Sequence changes in a nanobody designed against a STAS domain-containing protein

The target is a STAS domain-containing protein from Pseudomonadota.

Target sequence: MSQMTVEDANTWHLSGELTFATVSALFAELHQRAQQTWPQTIDLRDVTHTDSAGLALLIELRRQTQNSPLVFRNLPTQMMTLANVHSVQALLI

Starting nanobody (VHH) sequence, numbered sequentially rather than by an antibody scheme: QVQLQESGGGLVQPGGSLRLSCIASGRTSSIALMGWFRQVPGKERTFVSGILWNLGGTYYVNSVKGRFTISRDRAKNTVYLQMNSLKPEDTAVYYCAAFTFSTAKWYWGQGTQVTVSS

All structures and binding outcomes described here are computed predictions, not measurements.

Against the target, the F99->L/A104->Y variant is predicted to perform worse than the parent sequence, here the starting nanobody. Both changes lie in CDR3, where one removes an aromatic ring and the other adds one. Neither nanobody is placed reliably on the target, so contacts cannot explain the difference, and the changes are not kept.

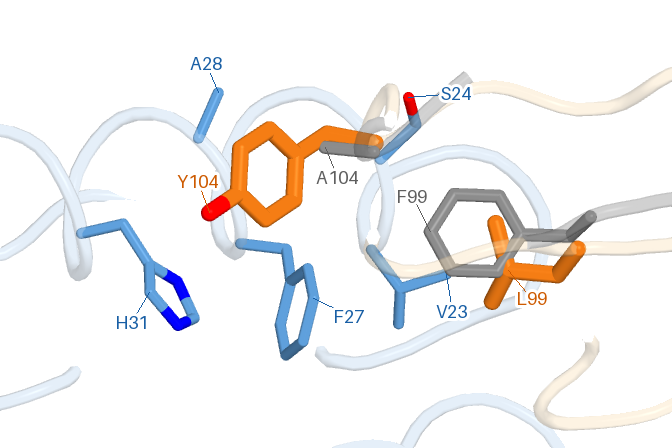
F99->L/A104->Y with target V23, S24, F27, A28 and H31, showing old side chains in gray, new ones in orange and target residues in blue. The close-ups each come from a single predicted structure, whose polar contacts are dashed; the text follows the consensus of the predictions, so the two can differ.

The binder is changed by L33->F/F101->L, and the predicted result is impaired binding. The changes exchange aliphatic and aromatic side chains in CDR1 and CDR3, leaving both positions hydrophobic. The binding mode remains uncertain and offers no explanation, and the starting nanobody stays the parent sequence.

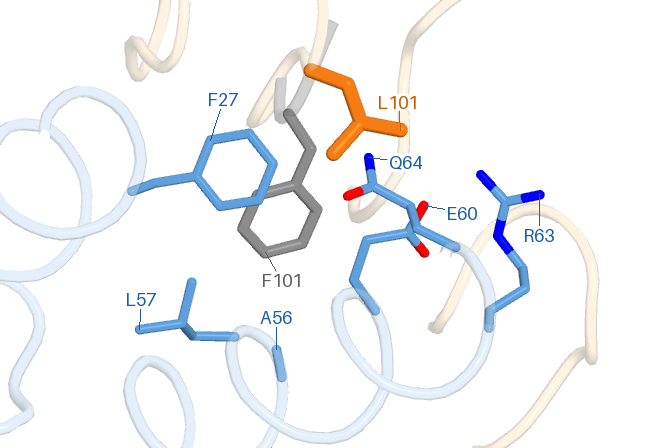
F101->L with target F27, A56, L57, E60, R63 and Q64.

With L33->R/T100->S, the binder is predicted to grip the target far better. A well-defined complex appears where there was none. In CDR1, R33 lies against target F20 and hydrogen bonds to the F20 backbone and to target S24, while S100 in CDR3 makes no consistent contact. A long side chain with a polar tip plausibly suits this meeting of a ring and polar groups, although neither change is tested alone. This variant becomes the parent sequence.

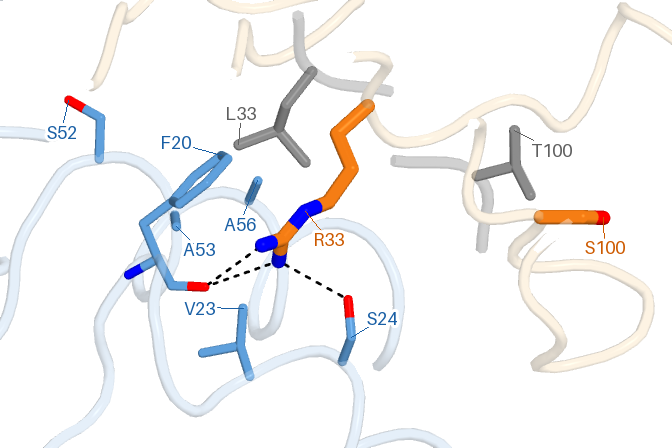
L33->R/T100->S with target F20, V23, S24, S52, A53 and A56.

The R33->Q/G57->A variant is compared with the parent sequence, and its predicted binding is better. Q33 still rests on target F20 but lacks the arginine's hydrogen bonds, and A57 in CDR2 grazes target S52, where glycine had no consistent contact. Elsewhere, binder W106 gains a hydrogen bond to target S24, and binder Y59 loses one to target D51. A positive charge at position 33 thus appears unnecessary, but the gain cannot be assigned to either change. Both are carried into the new parent sequence.

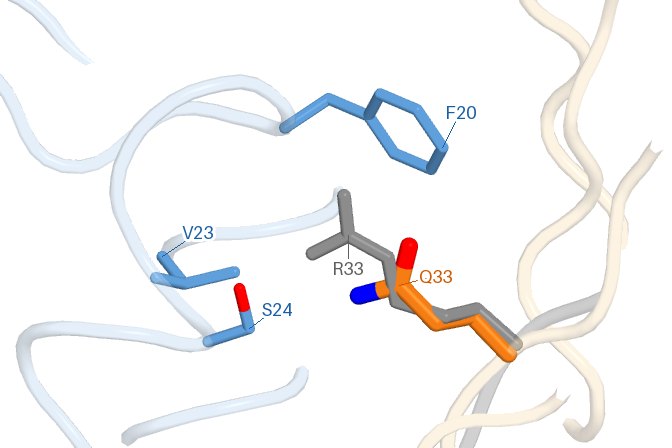
R33->Q with target F20, V23 and S24.

In the model, the Y59->W/F99->Y variant performs far worse than the parent sequence. In the parent, Y59 of CDR2 lies against target F20 and D51 and hydrogen bonds to the backbone of target A53, while F99 covers target S24 and F27. The variant has no reliable placement. Both replacements are aromatic, which suggests that size or polarity also matters at one or both sites.

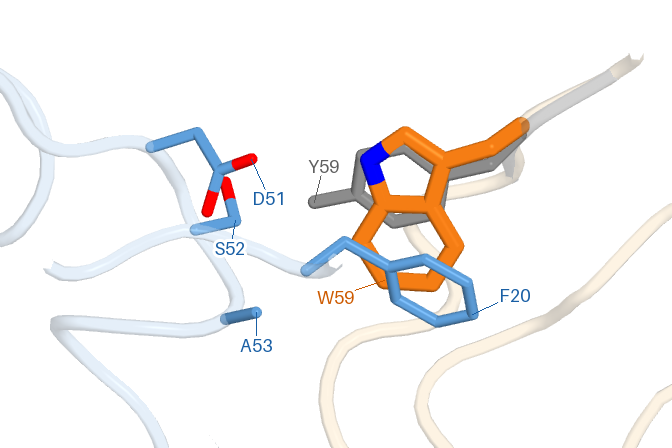
Y59->W, overlaid on the parent complex, with target F20, D51, S52 and A53.

Changing CDR2 by I51->D/Y59->E leads to a large predicted impairment. Binder position 51 brushes target F20 both before and after. E59 gives up the tyrosine's contact with F20 and its bond to target A53, and instead hydrogen bonds to the side chain and backbone of target S52. It also sits close to the negatively charged target D51. Repulsion there, or the new charge at binder position 51, may outweigh these bonds and the added packing of binder F37 and W106 on F20.

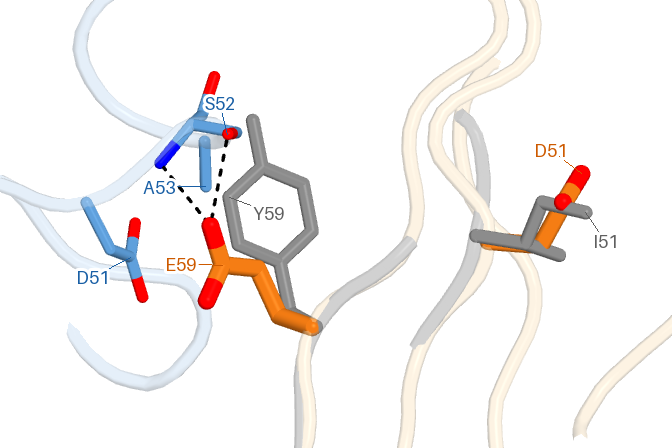
I51->D/Y59->E, with the parent overlaid on the variant complex, beside target D51, S52 and A53.

With F99->R/A104->Q, the binder is expected to hold the target far less well. In the parent sequence, F99 meets target S24 and F27, and A104 fits against the helical target residues F27, A28 and H31. The variant yields no well-defined complex. Long polar side chains may be a poor substitute for a ring and a methyl group around target F27.

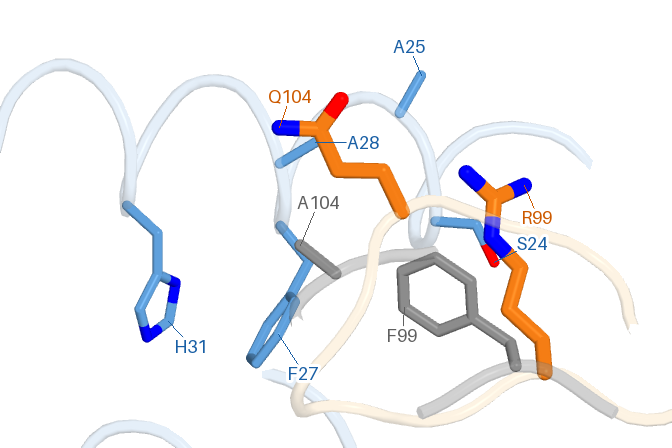
F99->R/A104->Q with target S24, A25, F27, A28 and H31.

Assessed against the parent sequence, the L55->A/A57->G variant has far worse predicted binding. Binder L55 in CDR2 normally reaches target S52, L55, A56 and H86, whereas A57 only skims S52. With both shortened, the binding mode is uncertain. An earlier parent formed a defined complex with G57, so lost leucine packing is the likelier cause, although it is not isolated.

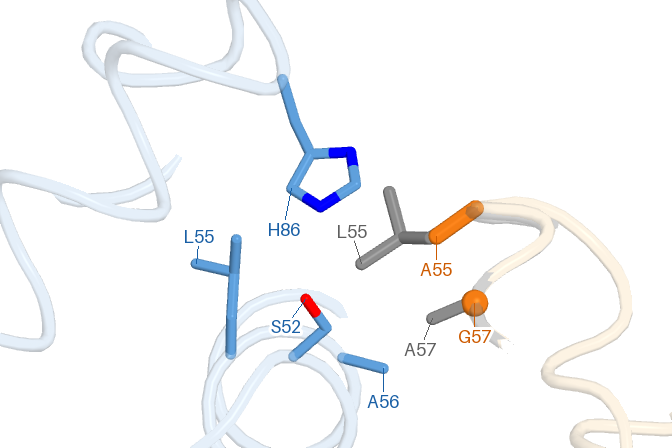
L55->A/A57->G, overlaid on the parent complex, with target S52, L55, A56 and H86.

Against the target, the G50->W/A104->T variant is predicted to fare far worse than the parent sequence. G50 in CDR2 lies just within reach of target F20, and A104 sits against target F27, A28 and H31. The variant cannot be positioned with confidence. A bulky indole or a branched threonine could crowd a site that accommodates a small residue.

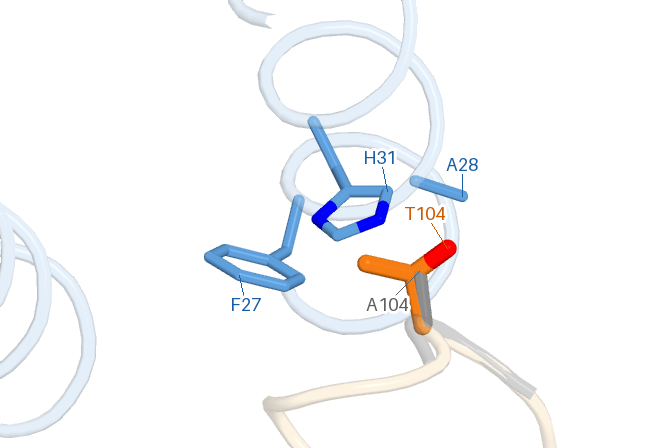
A104->T, overlaid on the parent complex, with target F27, A28 and H31.

The binder is changed by G50->Y/F99->I, and modelled binding falls sharply. Tyrosine adds a ring where glycine lightly touches target F20, and isoleucine removes the ring that meets target S24 and F27. No dependable complex results. Crowding at position 50 and the loss of a flat packing surface at position 99 are both possible causes.

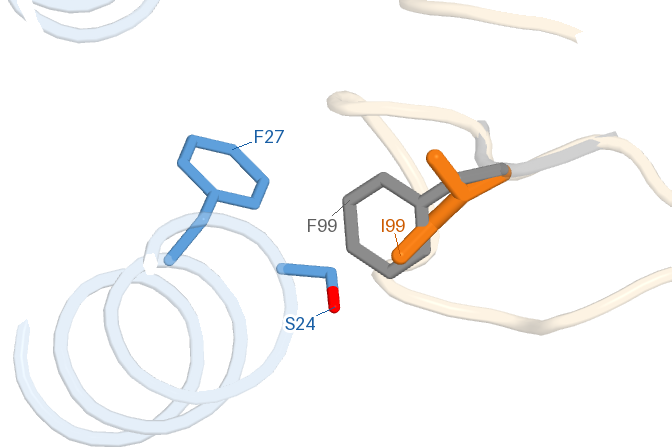
F99->I, overlaid on the parent complex, with target S24 and F27.

With L52->K/F101->Y, the binder's predicted grip is far weaker. In the parent sequence, L52 of CDR2 contacts target F20, S52 and A53, and F101 of CDR3 lies against target F27 and E60. The variant's placement is unresolved. The changes bring an amine and a hydroxyl into packed positions, where shedding water may cost more than any new bond repays.

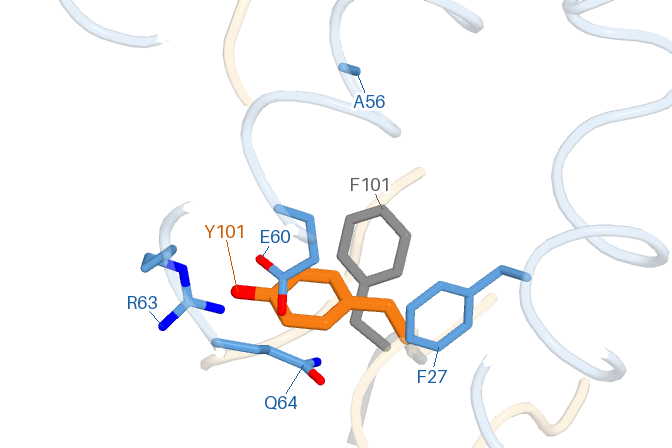
F101->Y, overlaid on the parent complex, with target F27, A56, E60, R63 and Q64.

The Y59->T/F101->R variant is compared with the parent sequence, and its computed binding is far worse. It removes one ring from target F20 and D51 and another from target F27 and E60. Arginine could in principle pair with E60, but no reliable complex emerges to support such a salt bridge. Lost aromatic packing is a plausible explanation.

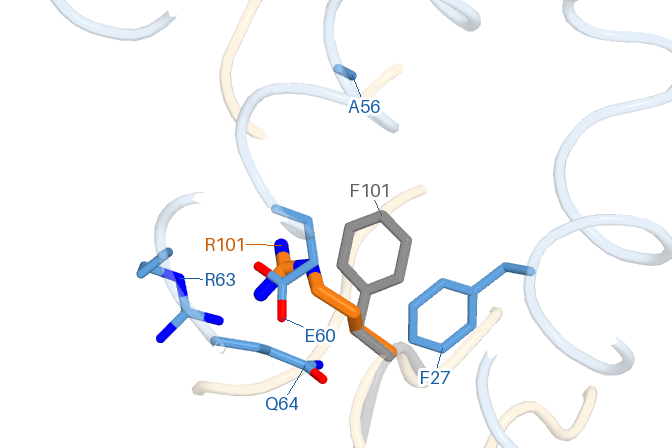
F101->R, overlaid on the parent complex, with target F27, A56, E60, R63 and Q64.

The F101->K/W106->H variant performs far worse against the target than the parent sequence in the prediction. In the parent CDR3, F101 contacts target F27 and E60, and W106 both leans on and hydrogen bonds to target S24. The variant has no clear binding mode. The smaller histidine may not reach S24, and a positive charge at position 101 again brings no evident benefit.

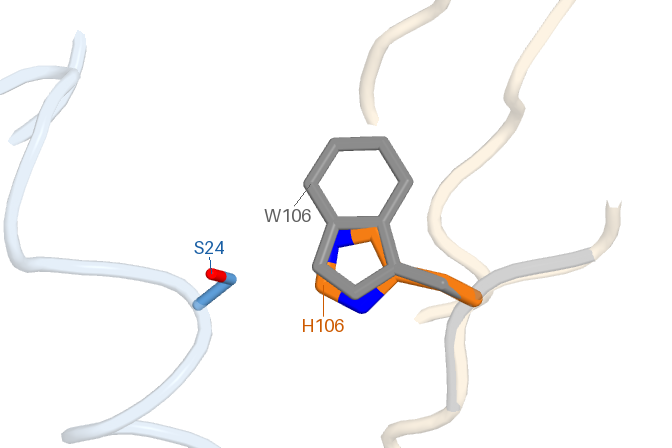
W106->H, overlaid on the parent complex, with target S24.

Changing the binder by Y59->T/F101->M severely impairs predicted binding. The parent's ring contacts around target F20 and F27 give way to an uncertain placement. Methionine keeps position 101 hydrophobic, yet the outcome resembles that with arginine. Because both variants also carry Y59->T, neither shows whether its change at position 101 would be tolerated alone.

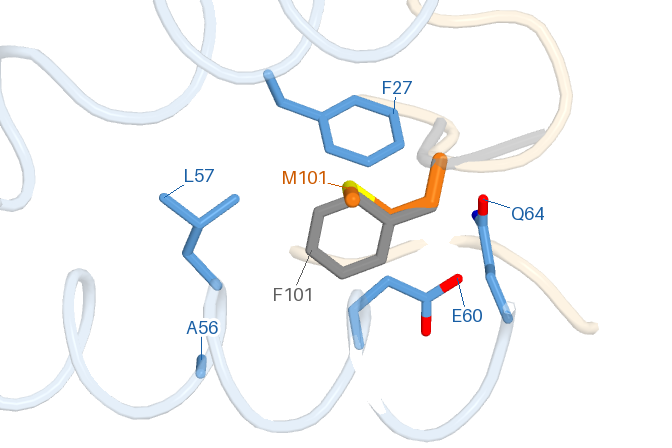
F101->M, overlaid on the parent complex, with target F27, A56, L57, E60 and Q64.

With A57->L/Y59->N, the binder is predicted to grip the target far worse. Leucine adds bulk where alanine just reaches target S52. Asparagine can form hydrogen bonds, but is probably too short to reproduce the tyrosine's contacts with target F20, D51 and A53. The complex is no longer well defined, and either CDR2 change could be responsible.

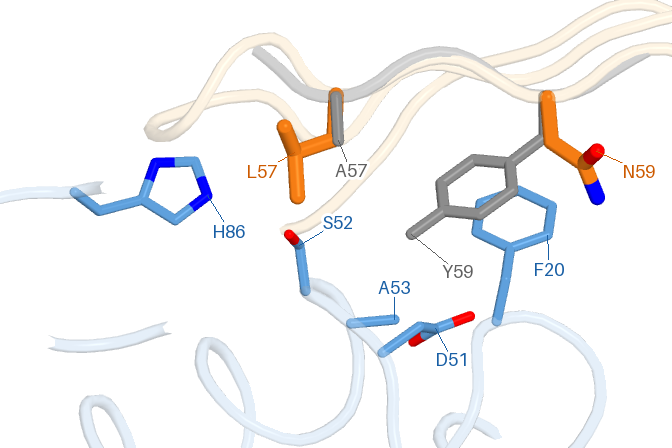
A57->L/Y59->N, overlaid on the parent complex, with target F20, D51, S52, A53 and H86.

Assessed against the parent sequence, the I51->S/A104->P variant has worse predicted binding. P104 preserves the alanine's contacts with target F27, A28 and H31, while S51 loses the isoleucine's marginal contact with target F20. Target S24 now hydrogen bonds to binder Q33 instead of W106. The compact proline seems to fit, and the decline may reflect a stiffer CDR3, the loss of isoleucine or the exchanged hydrogen bond.

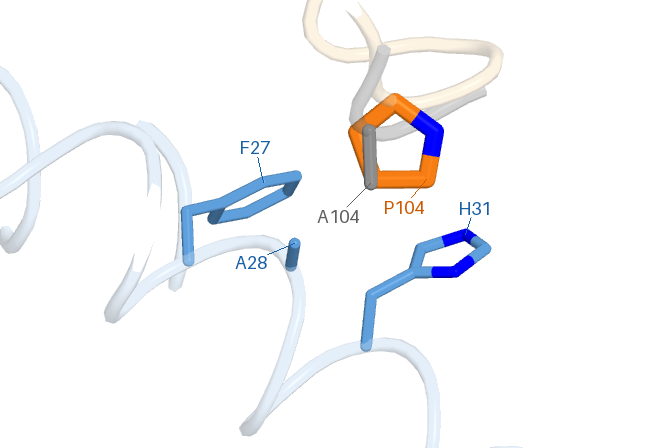
A104->P with target F27, A28 and H31.

Against the target, the G50->A/F101->G variant is predicted to perform far worse than the parent sequence. Alanine adds a methyl group near target F20, and glycine removes the side chain that meets target F27 and E60. No reliable placement remains. Lost packing, a more flexible CDR3 or crowding at position 50 could each contribute.

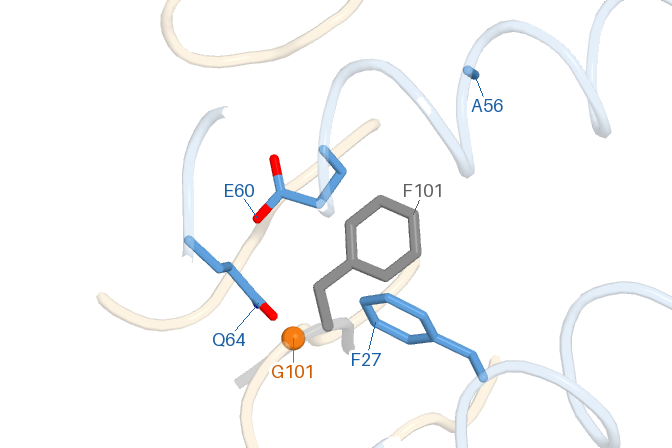
F101->G with target F27, A56, E60 and Q64.

The best design overall is the R33->Q/G57->A variant, which differs from the starting nanobody by L33->Q/G57->A/T100->S. It is predicted to bind far better than the start, with a confidently modelled interface.

Final sequence: QVQLQESGGGLVQPGGSLRLSCIASGRTSSIAQMGWFRQVPGKERTFVSGILWNLGATYYVNSVKGRFTISRDRAKNTVYLQMNSLKPEDTAVYYCAAFSFSTAKWYWGQGTQVTVSS

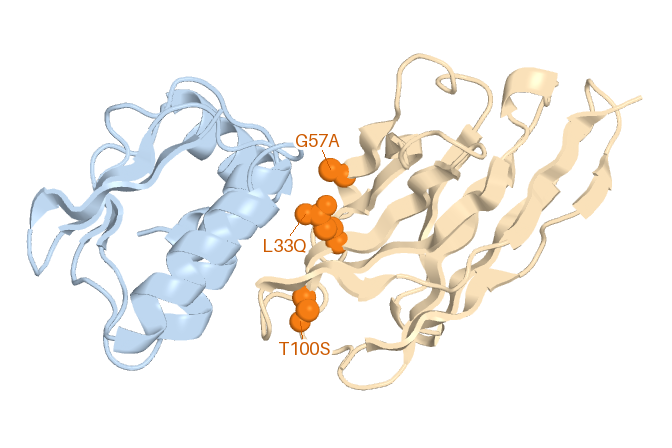
The whole final complex, with the target in pale blue, the binder in pale orange and the side chains that differ from the start as orange spheres.

The predictions favor a binder that packs around two target rings, F20 in a loop and F27 in a helix. Target F20 is met by binder Q33, framework F47, L52 and Y59, with Y59 also hydrogen bonding to the backbone of target A53. Binder L55 extends this surface to target S52, L55, A56 and H86. Target F27 is met by binder F99, F101 and A104, and nearby W106 hydrogen bonds to target S24.

On the binder, the favored combination has a long polar residue at position 33, leucines at 52 and 55, tyrosine at 59, phenylalanines at 99 and 101, tryptophan at 106 and small residues at 50 and 104, alongside I51, A57 and S100. The predictions disfavor an acidic side chain beside target D51, charges in place of hydrophobic contacts, added bulk at binder positions 50 and 104, and replacement of the contacting aromatic residues, even by similar ones. Since every variant carries two changes, these preferences are inferred from pairs and are not established for single positions.